Engineer: The target is a DUF5655 domain-containing protein from unclassified Candidatus Peregrinibacteria: MILICRSILKKELNPLKDYFSMEVVIESILKAQKGLGEEIKGSPMKNSKLVKVYLTGKRCAVRVVHLLLVNKNHWIPLVLRLKKDKQVGENISIHNPAFKKLLEKNIDLVLEDLKNGDYKSLSLL

The starting nanobody, numbered sequentially rather than by an antibody scheme, is: QVQLQESGGGLVQPGGSLRLSCAASGTIPKDNIMGWYRQAPGKERELVASIYGNTQKIYAESVEGRFTISRDNVKNTLYLQMNSLKPEDTAMYYCRDGRSGSWGQGTQVTVSS

Folding the sequences together gives this model.
């Protein structure tokens, strides 16, 4: 199951809609499921993983981080940035303070959206 | 650049079926992702289904079990088989190429008694 949280759509996807599509986000999840992503250690949630994937969008390099809820096998897009983003794009690591702050804020948004049912569900078949 | 043309829309009764087609110009890479979107009046365009290559299929939860996405790489054509249609499926349906971001012009599906 892929869960597209409304707050993540508004904050992360919509500002970048001219650079990549929802199809790029879906492709990054499919790659992560095949083991082509890299786990970021130190997920703040139990029974969860953070998986980063590097992709090419429309004439640009894209960096995506997904939250995997291991027990339910739910994939939740969490951070989406262009490589050229000065604070985050080339340093997707918990040791980057800008990324860590962004990660923590976006996890809070996801938890609130999940609690409120404020997301769209996509089936992985 | 990919050019897309949808067809197969129309008026159908609830419970009916339609098959949408999207003809694509040029060669589509085997690992490309394509999708069907829909937009009802006054609503945002939403993803209905996507296909990666020929095998991995993604569906909106609202259409899972009723709609089937497929593609024919020889004909460069994407399909959406829509069964058990409901009034809430009424929308303009668009095909999209995920790499270029290109859209088709859309085909209207109307489900009404």
């Amino acid at each position: 199951m892929i869960l597209i949280c409304r707050s993540i759509l508004k904050k992360e996807l919509n500002p970048l809609k001219d650079y990549f599509s929802m199809e790029v986000v879906i492709e990054s999840i499919l790659k992560a499921q095949k083991g082509l992503g890299e786990e970021i250690k130190g997920s703040p949630m139990k029974n969860s993983k953070l998986v980063k994937v590097y992709l090419t969008g429309k004439r640009c390099a894209v960096r995506v981080v997904h939250l995997l809820l291991v027990n339910k096998n739910h994939w939740i897009p969490l951070v989406l940035r262009l490589k050229k983003d000065k604070q985050v794009g080339e340093n997707i690591s918990i040791h980057n303070p800008a990324f860590k702050k962004l990660l923590e804020k976006n996890i809070d948004l996801v938890l609130e959206d999940l609690k409120n049912g404020d997301y769209k569900s996509l089936s992985l078949l | 650049q990919v050019q897309l043309q949808e067809s197969g829309g129309g008026l159908v009764q609830p419970g009916g079926s339609l098959r949408l087609s999207c003809a694509a110009s040029g060669t589509i890479p085997k690992d490309n992702i394509m999708g069907w979107y829909r937009q009802a009046p006054g609503k945002e365009r939403e993803l209905v289904a996507s296909i990666y290559g020929n095998t991995q299929k993604i569906y909106a939860e609202s259409v899972e079990g009723r709609f089937t996405i497929s593609r024919d790489n020889v004909k460069n054509t994407l399909y959406l088989q829509m069964n058990s249609l409901k009034p809430e499926d009424t929308a303009m349906y668009y095909c999209r190429d995920g790499r270029s971001g290109s859209w088709g012009q859309g085909t209207q599906v109307t489900v009404s008694s």

Analyst: All structures and binding effects here are predicted, not measured.

Engineer: What does I33V/G98S do? I33 in CDR1 rests against target E23 and I26, and the backbone of G98 in CDR3 hydrogen-bonds to target S21.

Analyst: Predicted affinity decreases, so the starting design remains the template. The mutant has no reliable pose, leaving the cause unclear.

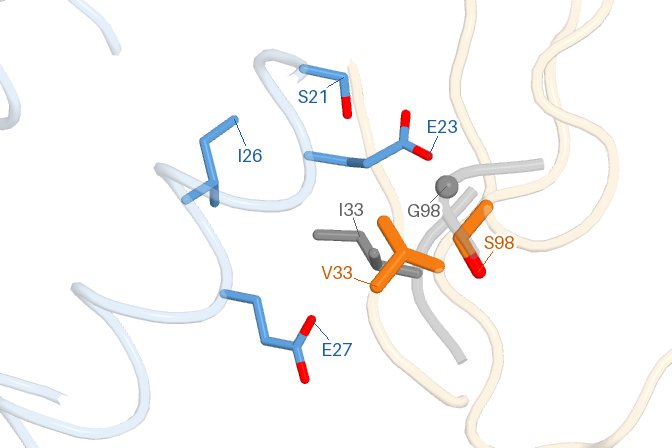
I33V/G98S near target S21, E23, I26 and E27, with old side chains gray, new ones orange and target residues blue. Each close-up shows one of several predicted models, with close polar atoms joined by dashes; a bond that most other predictions lack is treated as absent in the text.

Engineer: And Y59N? This CDR2 tyrosine pairs backbones with target S123 and leans on L125.

Analyst: It is predicted to be tolerated, without gain, and the template stays. Asparagine keeps both interactions, plausibly because backbone pairing needs no particular side chain.

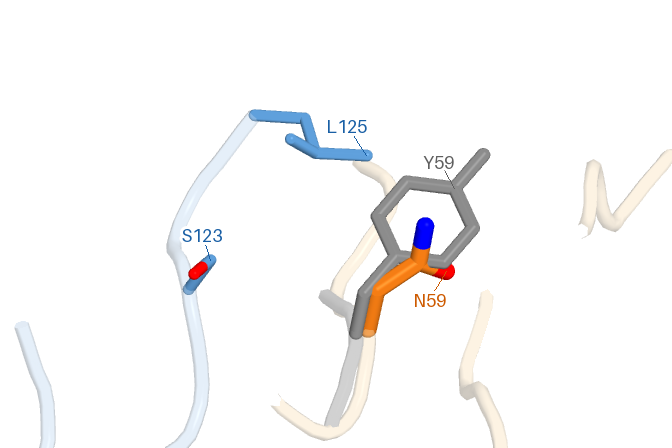
Y59N beside target S123 and L125.

Engineer: What about I33M/Q56H? I33 contacts target E23 and I26, while Q56 in CDR2 lies against target L30.

Analyst: The modelled interface deteriorates. Both residues keep their contacts, and methionine also reaches target E27, so the contacts don't explain the decline.

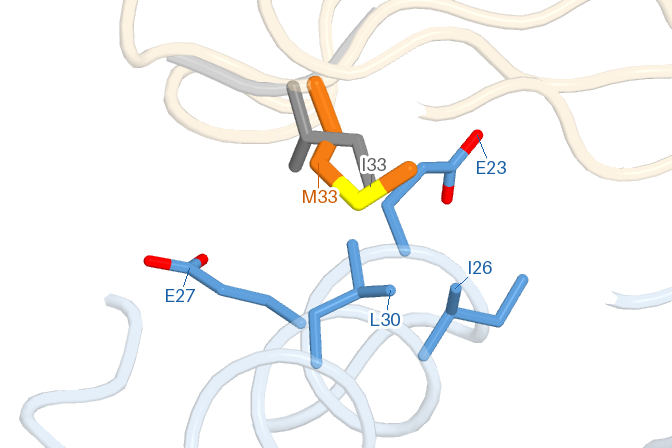
I33M with target E23, I26, E27 and L30.

Engineer: Y52 in CDR2 covers helical target residues E27 and L30. How does Y52R fare?

Analyst: It is predicted to bind more weakly. Arginine gives up the ring's packing and brings a positive charge near target K34, and both effects probably hurt.

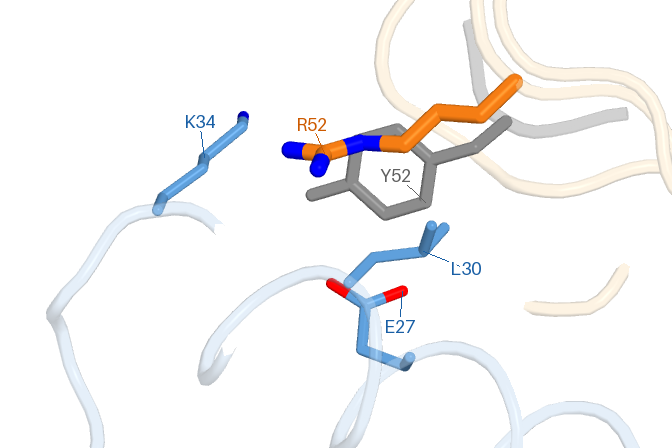
Y52R with target E27, L30 and K34.

Engineer: Take Y59H/G101L. Y59 meets target S123 and L125, while G101 in CDR3 has no consistent partner.

Analyst: Predicted affinity increases, and this mutant becomes the template. H59 keeps the backbone pairing but leaves L125. L101 settles against target loop residues D18, Y19, F20, S21 and K58, and binder R99 gains a hydrogen bond to the target's T56 backbone. Burying leucine may drive the gain, though this pair cannot separate the mutations.

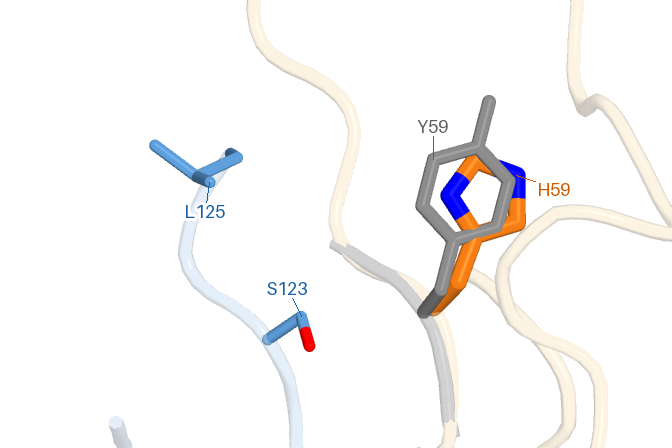
Y59H beside target S123 and L125.

Engineer: What happens with S100G/L101A? S100 grazes target K58, and L101 occupies that loop patch.

Analyst: By the model, it is less likely to bind. G100 makes no lasting contact and A101 only brushes K58, suggesting that alanine is too short for the patch.

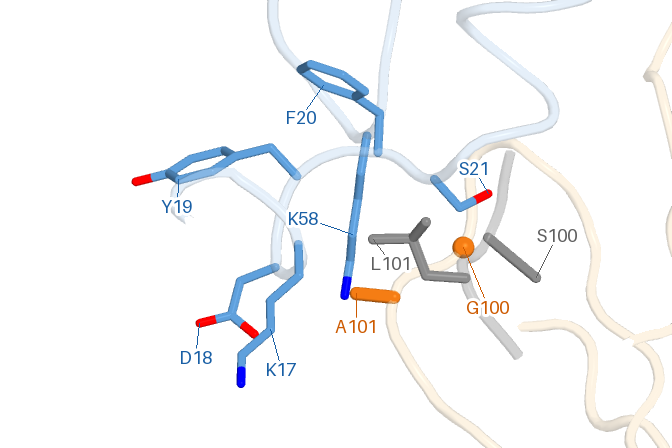
S100G/L101A near target K17 to S21 and K58.

Engineer: And R99K in CDR3? The arginine forms a salt bridge with target E27 and bonds to the T56 backbone, with target K31 nearby.

Analyst: The modelled interface improves, and K99 enters the template. Lysine preserves both bonds without the close approach to K31, which likely eases repulsion between positive charges.

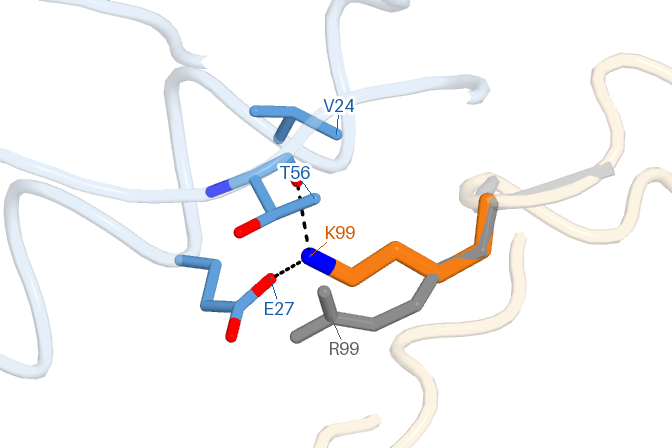
R99K with target V24, E27 and T56.

Engineer: How about L101D? The leucine lies against target D18 through S21 and K58.

Analyst: Predicted affinity decreases sharply. Aspartate forms a salt bridge with K58 but abandons the remaining patch, and binder G98 and K99 lose their hydrogen bonds to target S21 and T56. One charge pair apparently cannot replace broad nonpolar packing.

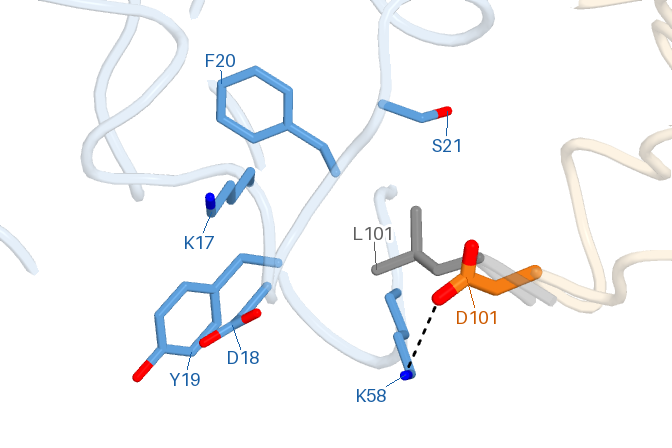
L101D near target K17 to S21 and K58.

Engineer: D31 in CDR1 just skims target E27. What does D31N do?

Analyst: Predicted binding is essentially unchanged, so the template stands. Asparagine has no steady partner, and charge seems to matter little at this peripheral position.

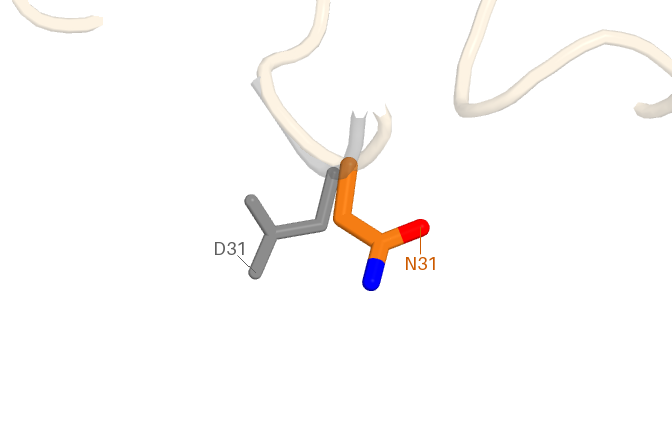
D31N, with no target residue close enough to draw.

Engineer: And G35Q? This CDR1 glycine makes only faint contact with target E23.

Analyst: It is predicted to be severely damaging, and no dependable pose emerges. There may be too little room for glutamine beside E23.

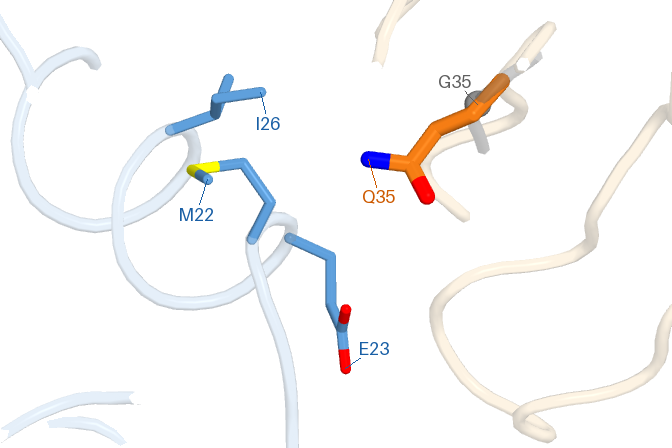
G35Q near target M22, E23 and I26.

Engineer: Consider S50L/Y52L in CDR2. S50 lightly touches target E23 and I26, and Y52 covers E27 and L30.

Analyst: The modelled interface deteriorates badly. L50 reaches I26, but L52 only grazes target L30 and K34. Binder I33 and I58 both lose I26, and G98 loses its bond to target S21. Crowding at 50, the missing ring, or both could disturb the fit.

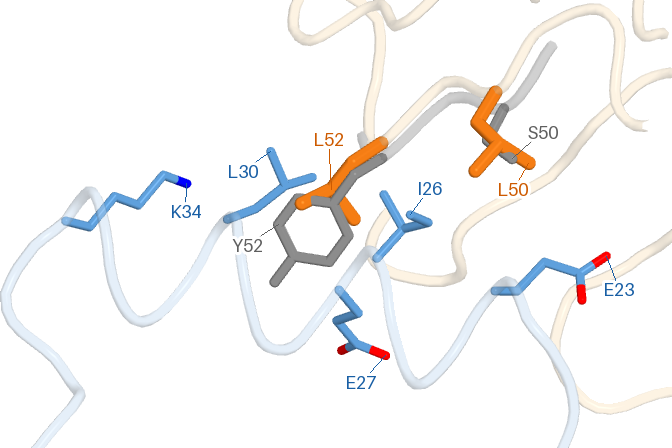
S50L/Y52L with target E23, I26, E27, L30 and K34.

Engineer: What about I33G/K57R? In the template, I33 contacts target E23, I26 and E27, while K57 in CDR2 skims target S123 through L125.

Analyst: This mutant is predicted to bind more tightly and becomes the template. G33 only brushes E23, and R57 remains a light contact. Binder Y52 now also lies against E23 and I26 and hydrogen-bonds to the E23 backbone, although binder R96 loses its E23 salt bridge and I58 leaves target L30. Glycine perhaps makes room for the tyrosine, but R57 could contribute.

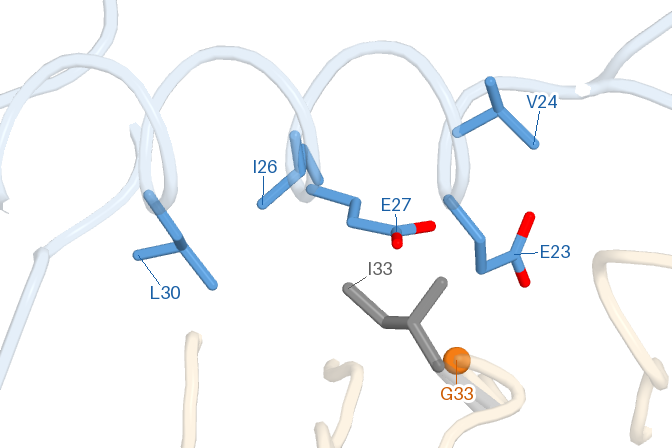
I33G with target E23, V24, I26, E27 and L30.

Engineer: And Y52K/S100Q? Y52 now spans target E23, I26, E27 and L30, while S100 is at the fringe of target K58.

Analyst: The model makes it far less likely to bind and finds no convincing pose. Losing the ring is a plausible cause, though Q100 may share the blame.

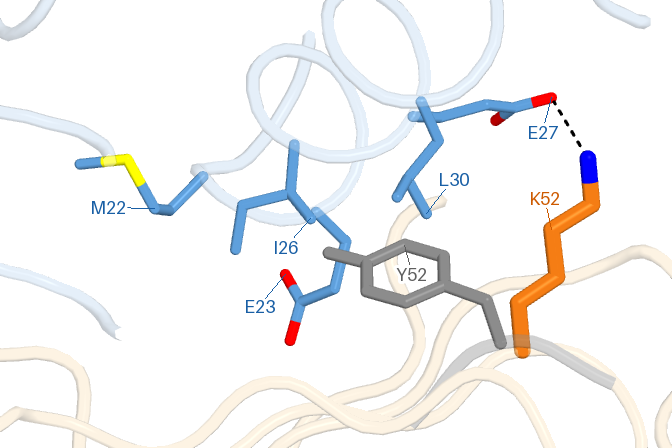
Y52K near target M22, E23, I26, E27 and L30.

Engineer: How does I58Y/R96E fare? I58 in CDR2 sits against target I26, L122 and L124. R96 in CDR3 loosely borders target K17 and S21 through E23.

Analyst: Predicted affinity falls steeply, and the pose is uncertain. Tyrosine might overfill the hydrophobic site, or glutamate might repel E23.

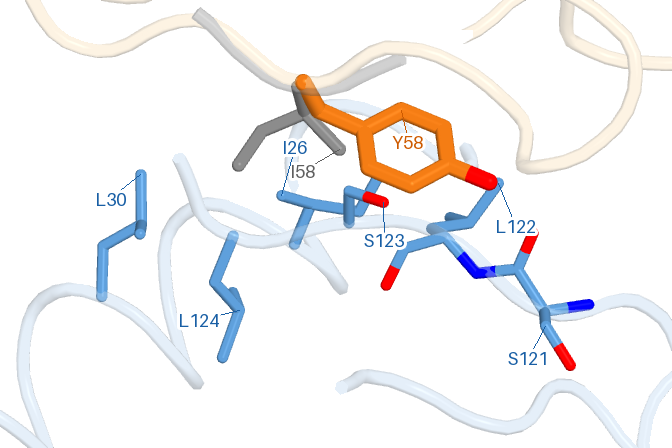
I58Y laid onto the template's pose, with target I26, L30 and S121 to L124.

Engineer: What of M34L/I58V? M34 in CDR1 scarcely meets target E23, and I58 contacts target I26, L122 and L124.

Analyst: The pair is predicted to be advantageous and joins the template. L34 stays marginal, while V58 keeps I26 and L122 but releases L124. The contacts don't explain the gain, and neither mutation can be credited alone.

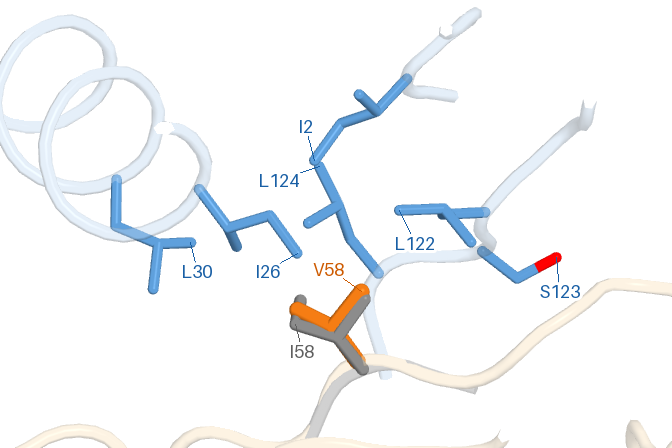
I58V with target I2, I26, L30 and L122 to L124.

Engineer: And G33S/G35N? Both glycines sit at the edge of target E23.

Analyst: It is predicted to bind much more weakly. S33 stays peripheral, N35 presses on E23, and binder R96 gains bonds to target S21 and E23. However, binder Y52 loses its packing on E23, framework L47 leaves target L122, and G98 loses its S21 bond. Added bulk may shift the whole fit.

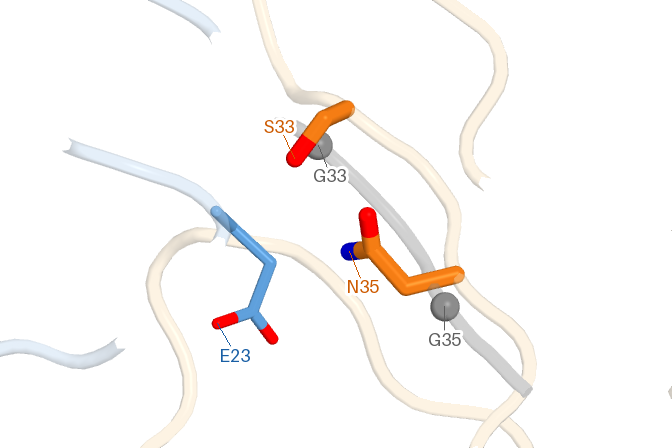
G33S/G35N beside target E23.

Engineer: What does L34H/Q56H do? L34 grazes target E23, while Q56 rests on target L30 and now hydrogen-bonds to K34.

Analyst: The modelled interface deteriorates. H34 remains marginal, and H56 keeps L30 but loses the K34 bond. That loss may matter, but the earlier Q56H mutant also declined with no such bond to lose, and neither isolates histidine.

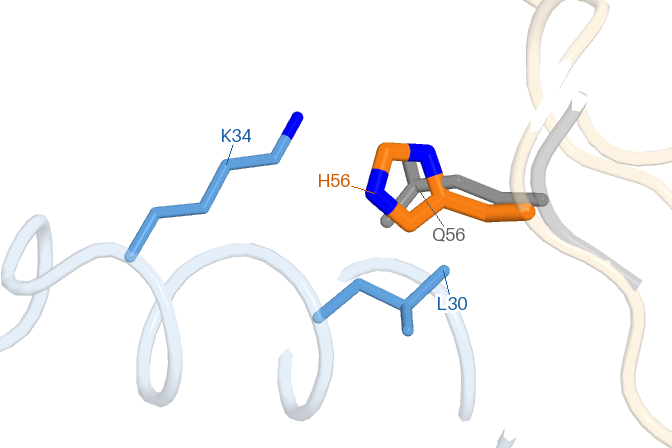
Q56H with target L30 and K34.

Engineer: And Y52R/H59Y? Y52 bonds to the target's E23 backbone and covers E23, I26, E27 and L30. H59 pairs with target S123 and, in this template, touches L125.

Analyst: Predicted affinity decreases greatly. Y59 keeps the histidine's contacts. R52 retains the backbone bond and forms a salt bridge with E27, but loses I26 and L30, while binder Q56 loses target K34. Since Y52R alone was also unfavorable, lost aromatic packing is the likelier cause.

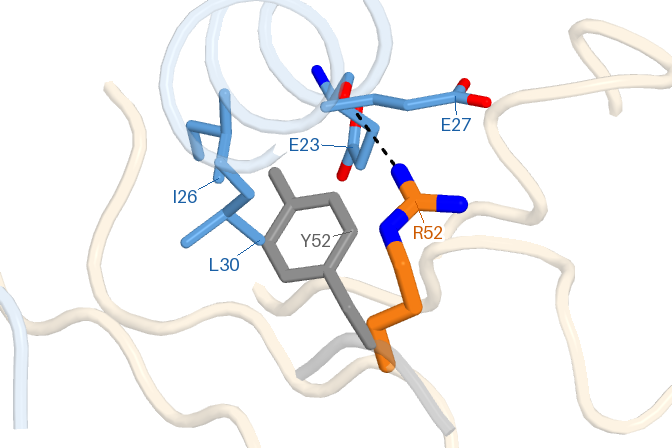
Y52R with target E23, I26, E27 and L30.

Engineer: Which design is best overall?

Analyst: The template carrying I33G/M34L/K57R/I58V/Y59H/R99K/G101L. It has a confidently modelled interface and is predicted to bind far more tightly than the starting nanobody: QVQLQESGGGLVQPGGSLRLSCAASGTIPKDNGLGWYRQAPGKERELVASIYGNTQRVHAESVEGRFTISRDNVKNTLYLQMNSLKPEDTAMYYCRDGKSLSWGQGTQVTVSS

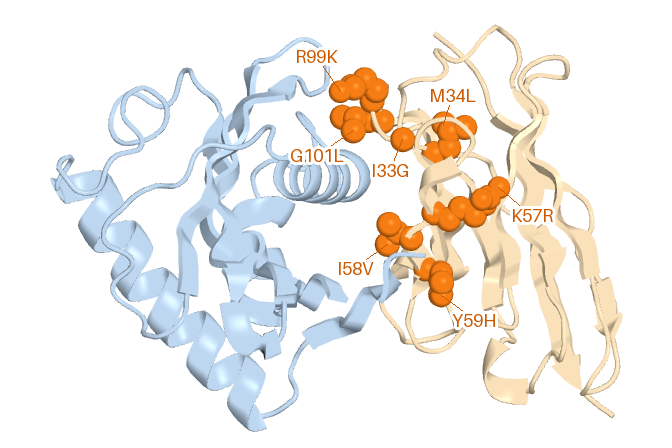
The whole final complex, with the target pale blue, the binder pale orange and side chains that differ from the start as orange spheres.

Engineer: So what does this target want from a binder?

Analyst: The predictions favor tyrosine at binder position 52 across the target's E23 to L30 helix, with glycines nearby at 33 and 35 and glutamine at 56 reaching target K34. They favor a compact hydrophobic residue at 58 against target I26 and L122, leucine at 101 on the D18 to S21 loop, and lysine at 99 between target E27 and T56.

Binder 57, 59 and 61 pair backbones with target L125, S123 and S121, and 59 accepts varied side chains. G98 bonds to target S21. From the framework, Y37 bonds to target E23, L47 rests on L122, E64 bonds to S123, and E44 and E46 form salt bridges with R6 and K120.

The predictions argue against bulk at 35, shrinking 101, and trading the packing at 52 or 101 for a charge, even one that forms a salt bridge.